User: The target is the addiction module toxin RelE.

Target sequence: MRVEYDPDFLKQLKKLDVRIRNRFKKVIIIFSKDPNNSVLNNHKLKDEWVGYRSIDVTNDYRAIYEEVKVGNETFAYFSAFGTHEELYSSIN

Starting antibody Fv, with heavy (HC) and light (LC) chains each numbered sequentially: VH: QVQLVQSGSELKKPGASVKVSCKASGYTDDNYRINWVRQAPGQGLEWMGWIHVGEGAPTYAQGFTGRFVFSLDTSVSTAYLQISSLKAEDTAVYYCARKVRLYDPILGQLVWTTVWGQGTTVTVSS VL: DIQMTQSPSTLSASVGDRVTITCRASQSILSYLAWYQQKPGKAPKLLIYKASNLQSGVPSRFSGSGSGTEFTLTISSLQPDDFATYYCQQDYRLRYTFGQGTKLEIK

This is the structural model for those sequences.
Amino acid sequence: MRVEYDPDFLKQLKKLDVRIRNRFKKVIIIFSKDPNNSVLNNHKLKDEWVGYRSIDVTNDYRAIYEEVKVGNETFAYFSAFGTHEELYSSIN
Amino acid sequence: QVQLVQSGSELKKPGASVKVSCKASGYTDDNYRINWVRQAPGQGLEWMGWIHVGEGAPTYAQGFTGRFVFSLDTSVSTAYLQISSLKAEDTAVYYCARKVRLYDPILGQLVWTTVWGQGTTVTVSS
Amino acid sequence: DIQMTQSPSTLSASVGDRVTITCRASQSILSYLAWYQQKPGKAPKLLIYKASNLQSGVPSRFSGSGSGTEFTLTISSLQPDDFATYYCQQDYRLRYTFGQGTKLEIK
Repeated sequence: MRVEYDPDFLKQLKKLDVRIRNRFKKVIIIFSKDPNNSVLNNHKLKDEWVGYRSIDVTNDYRAIYEEVKVGNETFAYFSAFGTHEELYSSIN
Repeated sequence: QVQLVQSGSELKKPGASVKVSCKASGYTDDNYRINWVRQAPGQGLEWMGWIHVGEGAPTYAQGFTGRFVFSLDTSVSTAYLQISSLKAEDTAVYYCARKVRLYDPILGQLVWTTVWGQGTTVTVSS
Repeated sequence: DIQMTQSPSTLSASVGDRVTITCRASQSILSYLAWYQQKPGKAPKLLIYKASNLQSGVPSRFSGSGSGTEFTLTISSLQPDDFATYYCQQDYRLRYTFGQGTKLEIK
């Protein structure tokens, strides 16, 4: 699966502890080879996040992406990174 | 190109219902949202919520969880806003709008524009 | 929902002036803020997306800045066509609320 990143996703990632950043690097290699790998817990989001997907990076950190079509190609576009609370606490 | 064309103006009495349509043209996939925005005469823009086209799932802003219903007819690429038990304060222009996101390979990111319907004036008077 | 507060509500200015409109969010929205221009009887027009990105076809005298909770729209040299109402809109986490608007009038 081809992967692209929103600049704000990268800014969020840069602010995090090197341990979390290194874990994401490992997770994204797994994702690129097989986005359905069970360690990712890759799933569609519901409610206000409908149309997006989540993968696990640590026990608490999640990376949020959407599938983007350009011509005949589909790639993953990562747009949000945060803890479960940070990502979902703004949902009423 | 993506276009949103809304149904014509409506004149209604209090207690009636209205159904505003928003027809999308130009090809799009089913992973997008149609937003509804209200603007009362002389007032600002109010986001009412959206409906996700592929899942049919609506989300409503605070204050719009009662008499306002979003729906879809995907066979004609049309979103609907239904307002029941109309009140004089429902007099407004109602817009549908959609964010159109395109991947720019030079920038390496999604770039955005917003497409707006022309607006539908609903007037509620006795 | 995230509340957006614009300041000022009305701004009087002359052609050639530099004007600044501010928008404050009730919580951090990172850079997920758009600016719209609206003229009477017309749908809003997107000027700025993601806080600072100028929409194609928008004059370079328009600029946006800010992140977190504080954002500004600046018009560096006001033109006659710029007298309109301006709205900020947050689009953080897929809920999209507007500021109350700023009416920019001829002084």

Reply: All structures and binding outcomes here are computed predictions, not measurements.

User: The first round is HC N31G + LC K50L. HC N31 hydrogen-bonds to the backbone of target G51, and LC K50 forms salt bridges with target D6 and D8. What happens?

Reply: This is a far poorer predicted binder, so the starting design remains the current lead. No reliable pose emerges. Losing the hydrogen bond, the charge pairing or both could be responsible.

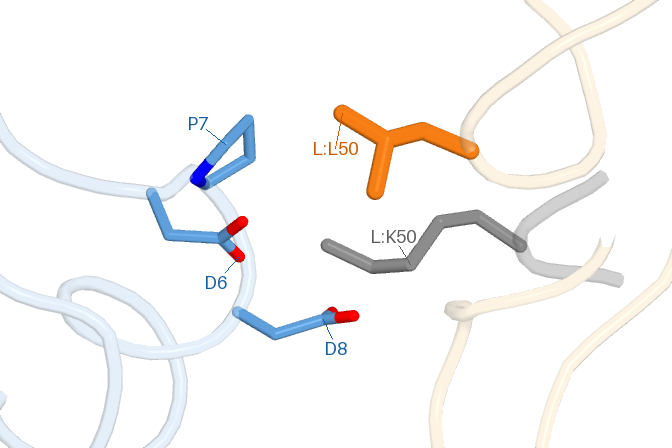
LC K50L near target D6, P7 and D8, with the old side chain gray, the new one orange and target residues blue. Dashes in these pictures mark polar contacts in a single prediction; a bond that most other predictions lack is treated as absent in the text.

User: What about HC L110V + LC R93Q? The leucine contacts target V68 and Y77, its backbone hydrogen-bonding to the latter, and the arginine lies against target W49.

Reply: The pair makes a poorer predicted binder and is dropped. HC V110 meets target E4 and Y77, LC Q93 only grazes target S90, and HC Y103 loses its hydrogen bond to target E4. Either shorter side chain may cover its patch less well.

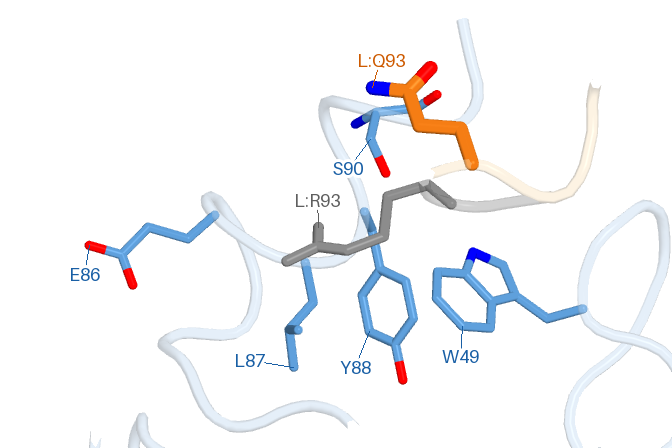
LC R93Q with target W49, E86 and S90.

User: And HC Y103W? This CDR-H3 tyrosine hydrogen-bonds to target E4 and rests against E4, F75 and Y77.

Reply: That gives a better predicted binder, which becomes the current lead. Tryptophan gives up the hydrogen bond but keeps the packing and adds target V70. Its larger ring probably covers this mostly hydrophobic strand surface more fully.

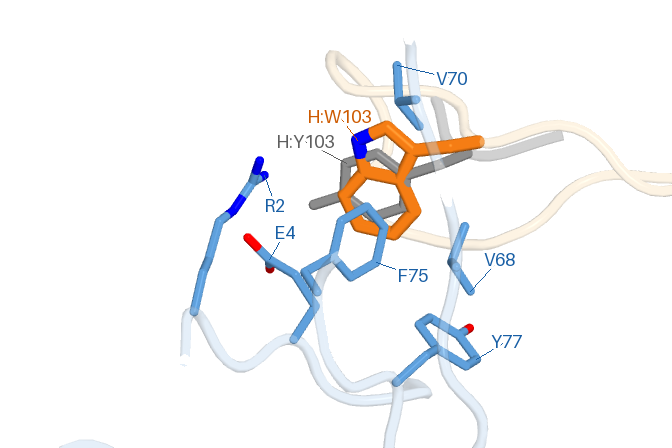
HC Y103W with target E4, V70, F75 and Y77.

User: How does LC K50T + R95H fare? The lysine forms salt bridges with target D6 and D8, the arginine with target E48.

Reply: It is a poorer predicted binder and is set aside. LC T50 hardly reaches target D8, while LC H95 packs against and hydrogen-bonds to target E48. These acidic residues likely prefer positive partners, though the two mutations cannot be separated.

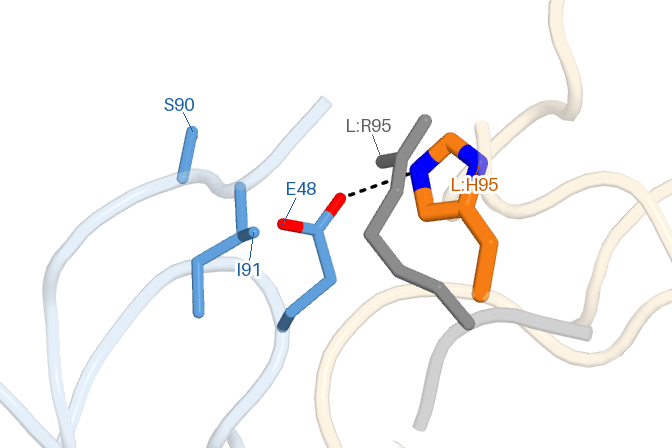
LC R95H with target E48, S90 and I91.

User: Next is HC E55P + Q109R. The glutamate touches target V50, and the glutamine target P7.

Reply: The result is a far poorer predicted binder, and the current lead stays. Without a trustworthy pose the cause is uncertain, although proline might distort CDR-H2.

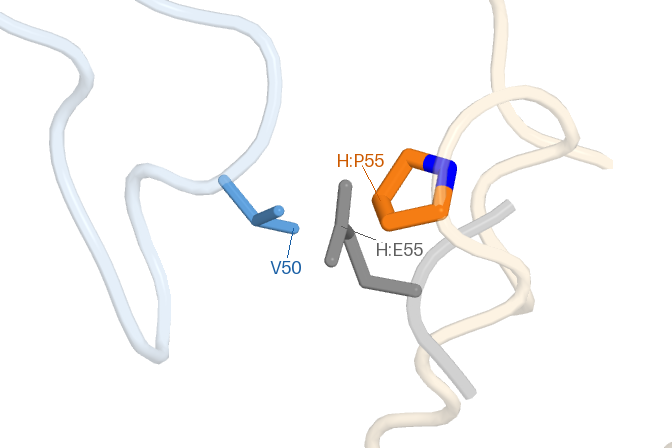
HC E55P beside target V50.

User: What does HC A57V do? This CDR-H2 alanine has no consistent target contact.

Reply: It yields a better predicted binder and joins HC Y103W in the current lead. Valine reaches target V50, plausibly extending the nonpolar enclosure that CDR-H2 builds around it.

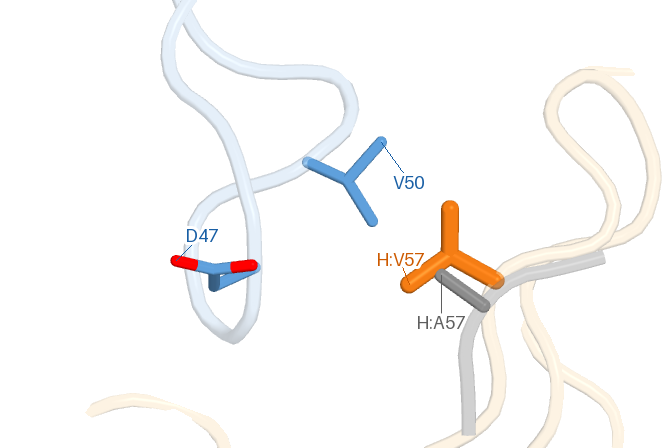
HC A57V with target D47 and V50.

User: And LC L94F, where leucine sits against target W49 and Y52?

Reply: Predicted binding is comparable, so leucine stays. Phenylalanine keeps both neighbours and adds target E48, suggesting that leucine already supplies enough hydrophobic bulk.

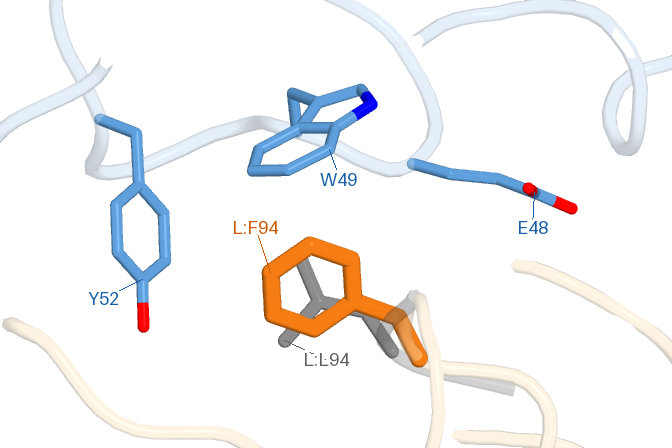
LC L94F with target E48, W49 and Y52.

User: HC G108T replaces a CDR-H3 glycine that just brushes target Y5. Does it matter?

Reply: This is a similar predicted binder and is not kept. Threonine only skims target E4 and Y5, so the position seems peripheral.

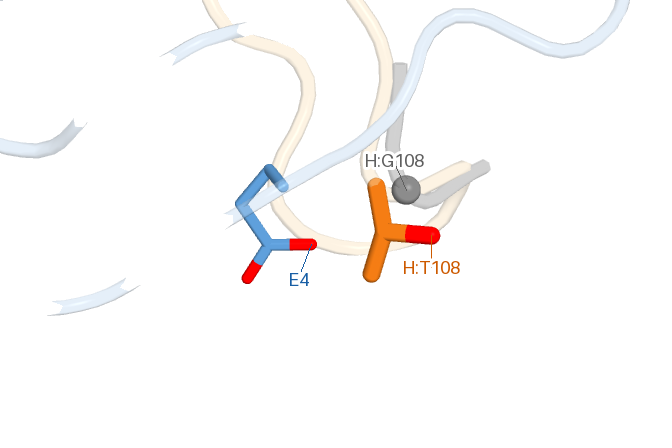
HC G108T near target E4.

User: What about HC E55L, at the glutamate lying against target V50?

Reply: It makes a far poorer predicted binder and is discarded. There is no dependable pose to inspect. The V50 contact does not explain the loss, but the glutamate's charge may matter, since target K44 is nearby.

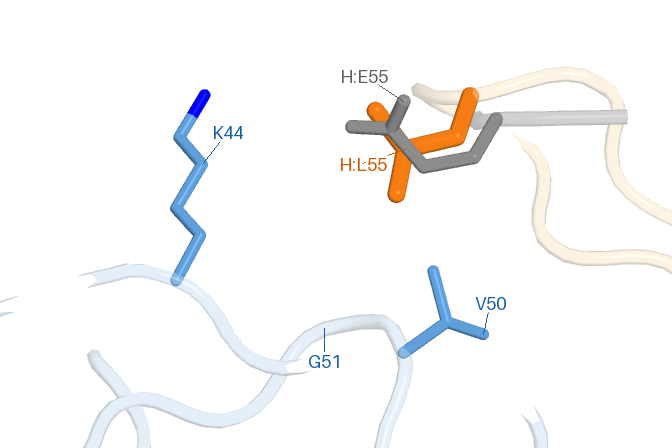
HC E55L with target K44, V50 and G51.

User: Now HC W103Y + LC L30D. The tryptophan covers target E4, V70, F75 and Y77, and the leucine touches target Q12.

Reply: Together they give a far poorer predicted binder, so neither is kept. HC Y103 retains only target V70 and F75, and LC D30 finds no stable partner. Reduced packing could contribute, as could a negative charge near target D8.

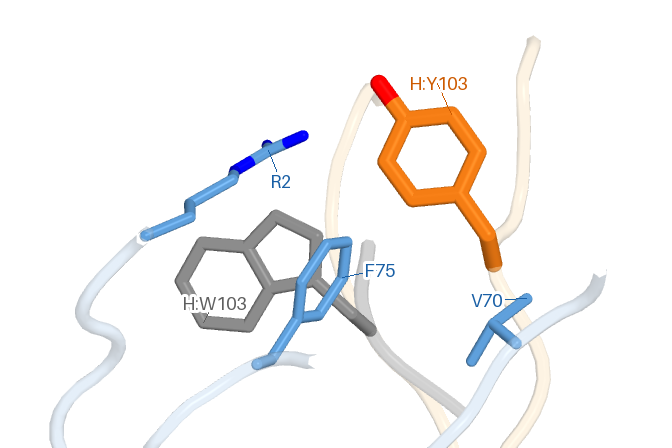
HC W103Y with target R2, V70 and F75, the old binder overlaid on the new pose.

User: How about LC Y32D? This CDR-L1 tyrosine lightly brushes target D6, D8 and S79.

Reply: Predicted binding is essentially unchanged, and tyrosine remains. Aspartate sits close to the like-charged target D8, while HC contacts shift, growing at target G51 and disappearing at P7. The contacts do not clearly explain why the repulsion is tolerated.

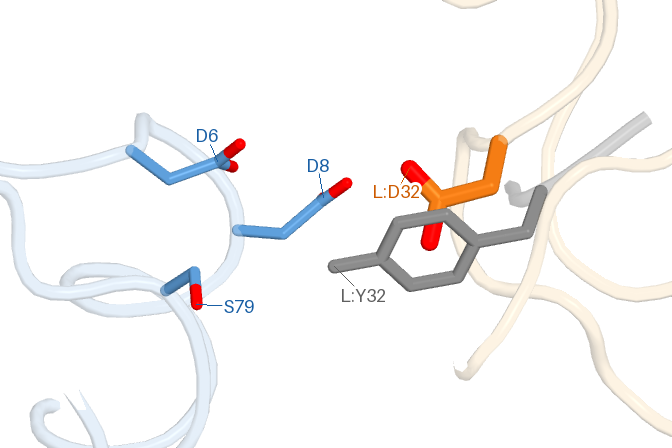
LC Y32D with target D6, D8 and S79.

User: And LC S31T + R93P? The serine hydrogen-bonds to target D8, and the arginine leans on target W49.

Reply: A poorer predicted binder results, leaving the current lead in place. Threonine preserves the hydrogen bond, but proline scarcely reaches target E48 and W49. Lost packing against W49 is a plausible cause, though not an isolated one.

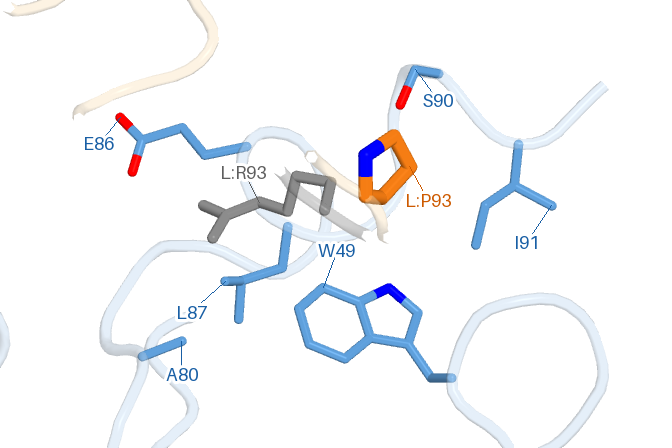
LC R93P with target W49, E86 and L87.

User: What follows from HC W103V? The tryptophan spans target E4, V70, F75 and Y77.

Reply: Valine makes a poorer predicted binder and is not adopted. It holds only target V70, and HC L110 loses its contact with target V68 and its backbone hydrogen bond to Y77. A small branched side chain probably cannot span this surface as a ring does.

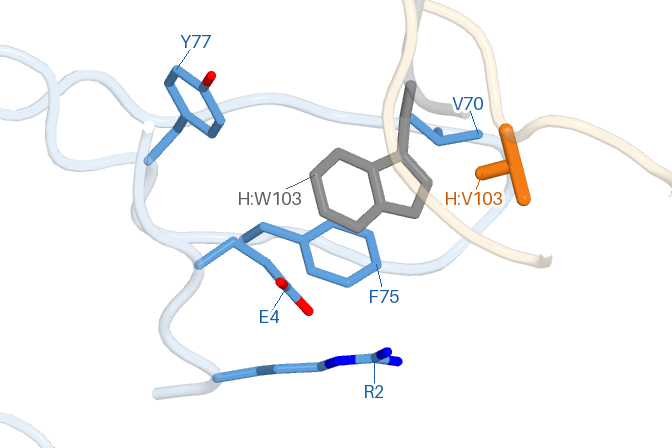
HC W103V with target E4, V70, F75 and Y77.

User: Next is HC T59G + L102S. The threonine contacts target E48, while the leucine has no lasting target contact.

Reply: This is a better predicted binder, and both mutations enter the current lead. HC G59 makes no steady contact, and HC S102 merely grazes target V70. Elsewhere, HC D29 reaches target K69, and HC N31 gains packing against target G51 and a hydrogen bond to the E67 backbone. HC W103 leaves target V70 and Y77, and HC Q109 leaves target P7. The smaller residues may let the loops settle differently, but neither can be credited alone.

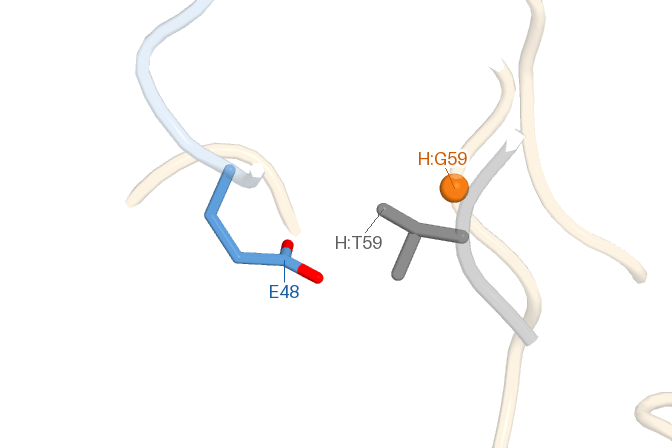
HC T59G beside target E48.

User: How does HC W103Y fare in this background, where tryptophan lies against target R2, E4 and F75?

Reply: It is a comparable predicted binder, so tryptophan stays. Tyrosine contacts target R2 and F75 and hydrogen-bonds to R2. With V70 no longer under it, the larger ring may have lost its advantage.

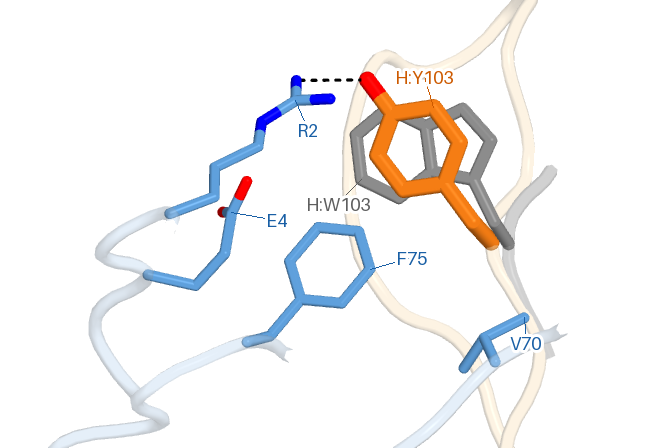
HC W103Y with target R2, E4, V70 and F75.

User: And LC Y32N? The tyrosine now rests on target D8 and hydrogen-bonds to target D6 and the S79 backbone.

Reply: Predicted binding holds level, and the current lead is unchanged. Asparagine makes only glancing contact with target D8, so the tyrosine's hydrogen bonds apparently add little overall.

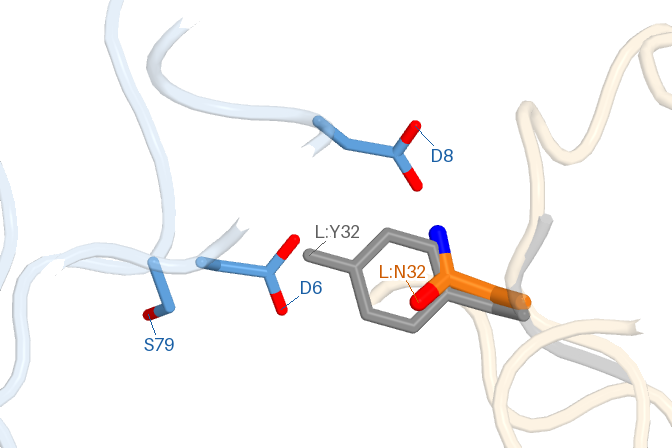
LC Y32N with target D6, D8 and S79.

User: What about HC W103Y + LC L30R? The tryptophan touches target R2, E4 and F75, and the leucine now meets target D8.

Reply: The pair gives a similar predicted binder and is not carried forward. Tyrosine again contacts target R2 and F75, hydrogen-bonding to R2. LC R30 reaches target Q12 and forms a salt bridge with D8. LC Y32 also gains a hydrogen bond to that aspartate, but LC S31 and K50 lose their bonds to it, so it may simply trade partners.

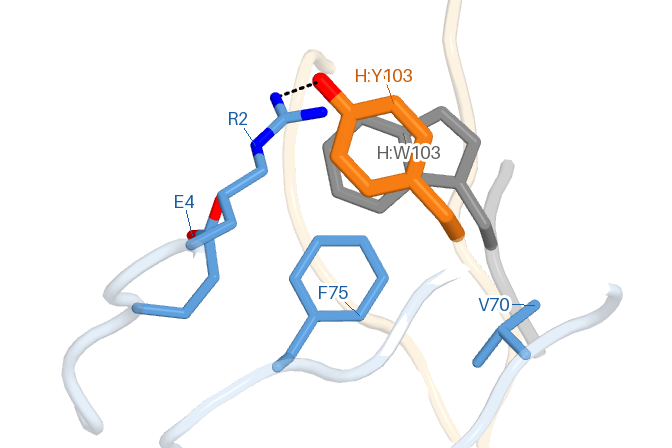
HC W103Y near target R2, E4, V70 and F75.

User: Which design is best overall?

Reply: The one carrying HC A57V + T59G + L102S + Y103W. It is a far better predicted binder than the start, with a confidently modelled interface.

Final sequence: VH: QVQLVQSGSELKKPGASVKVSCKASGYTDDNYRINWVRQAPGQGLEWMGWIHVGEGVPGYAQGFTGRFVFSLDTSVSTAYLQISSLKAEDTAVYYCARKVRSWDPILGQLVWTTVWGQGTTVTVSS VL: DIQMTQSPSTLSASVGDRVTITCRASQSILSYLAWYQQKPGKAPKLLIYKASNLQSGVPSRFSGSGSGTEFTLTISSLQPDDFATYYCQQDYRLRYTFGQGTKLEIK

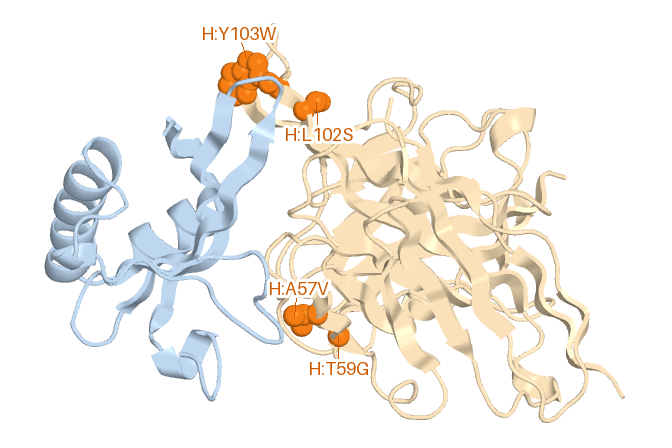
The whole final complex, with the target pale blue, the binder pale orange and side chains that differ from the start as orange spheres.

User: What does this target want from a binder?

Reply: The predictions favor covering its hydrophobic patches. HC W50, H52, E55 and V57 surround target V50, with valine preferred over alanine at HC 57. Around target F75 and Y77, they favor an aromatic ring at HC 103 alongside HC L110, and tryptophan and tyrosine are comparable in the final background. Target W49 and Y52 accept leucine or phenylalanine at LC 94, with LC R93 also covering W49.

The modelled interface also pairs charges: LC K50 with target D6 and D8, LC R95 with target E48, HC R101 with target E66, and HC E55 with target K44. Small residues at HC 59 and 102 are favored as a pair, accompanied by closer contact from HC D29 and N31. LC 32 and HC 108 tolerate the substitutions tried.

The clearest changes to avoid for predicted binding are leucine at HC 55 and valine at HC 103. Paired mutations give less certain warnings against removing the positive side chains at LC 50, 93 and 95, shortening HC N31 or L110, and placing proline at HC 55 or aspartate at LC 30.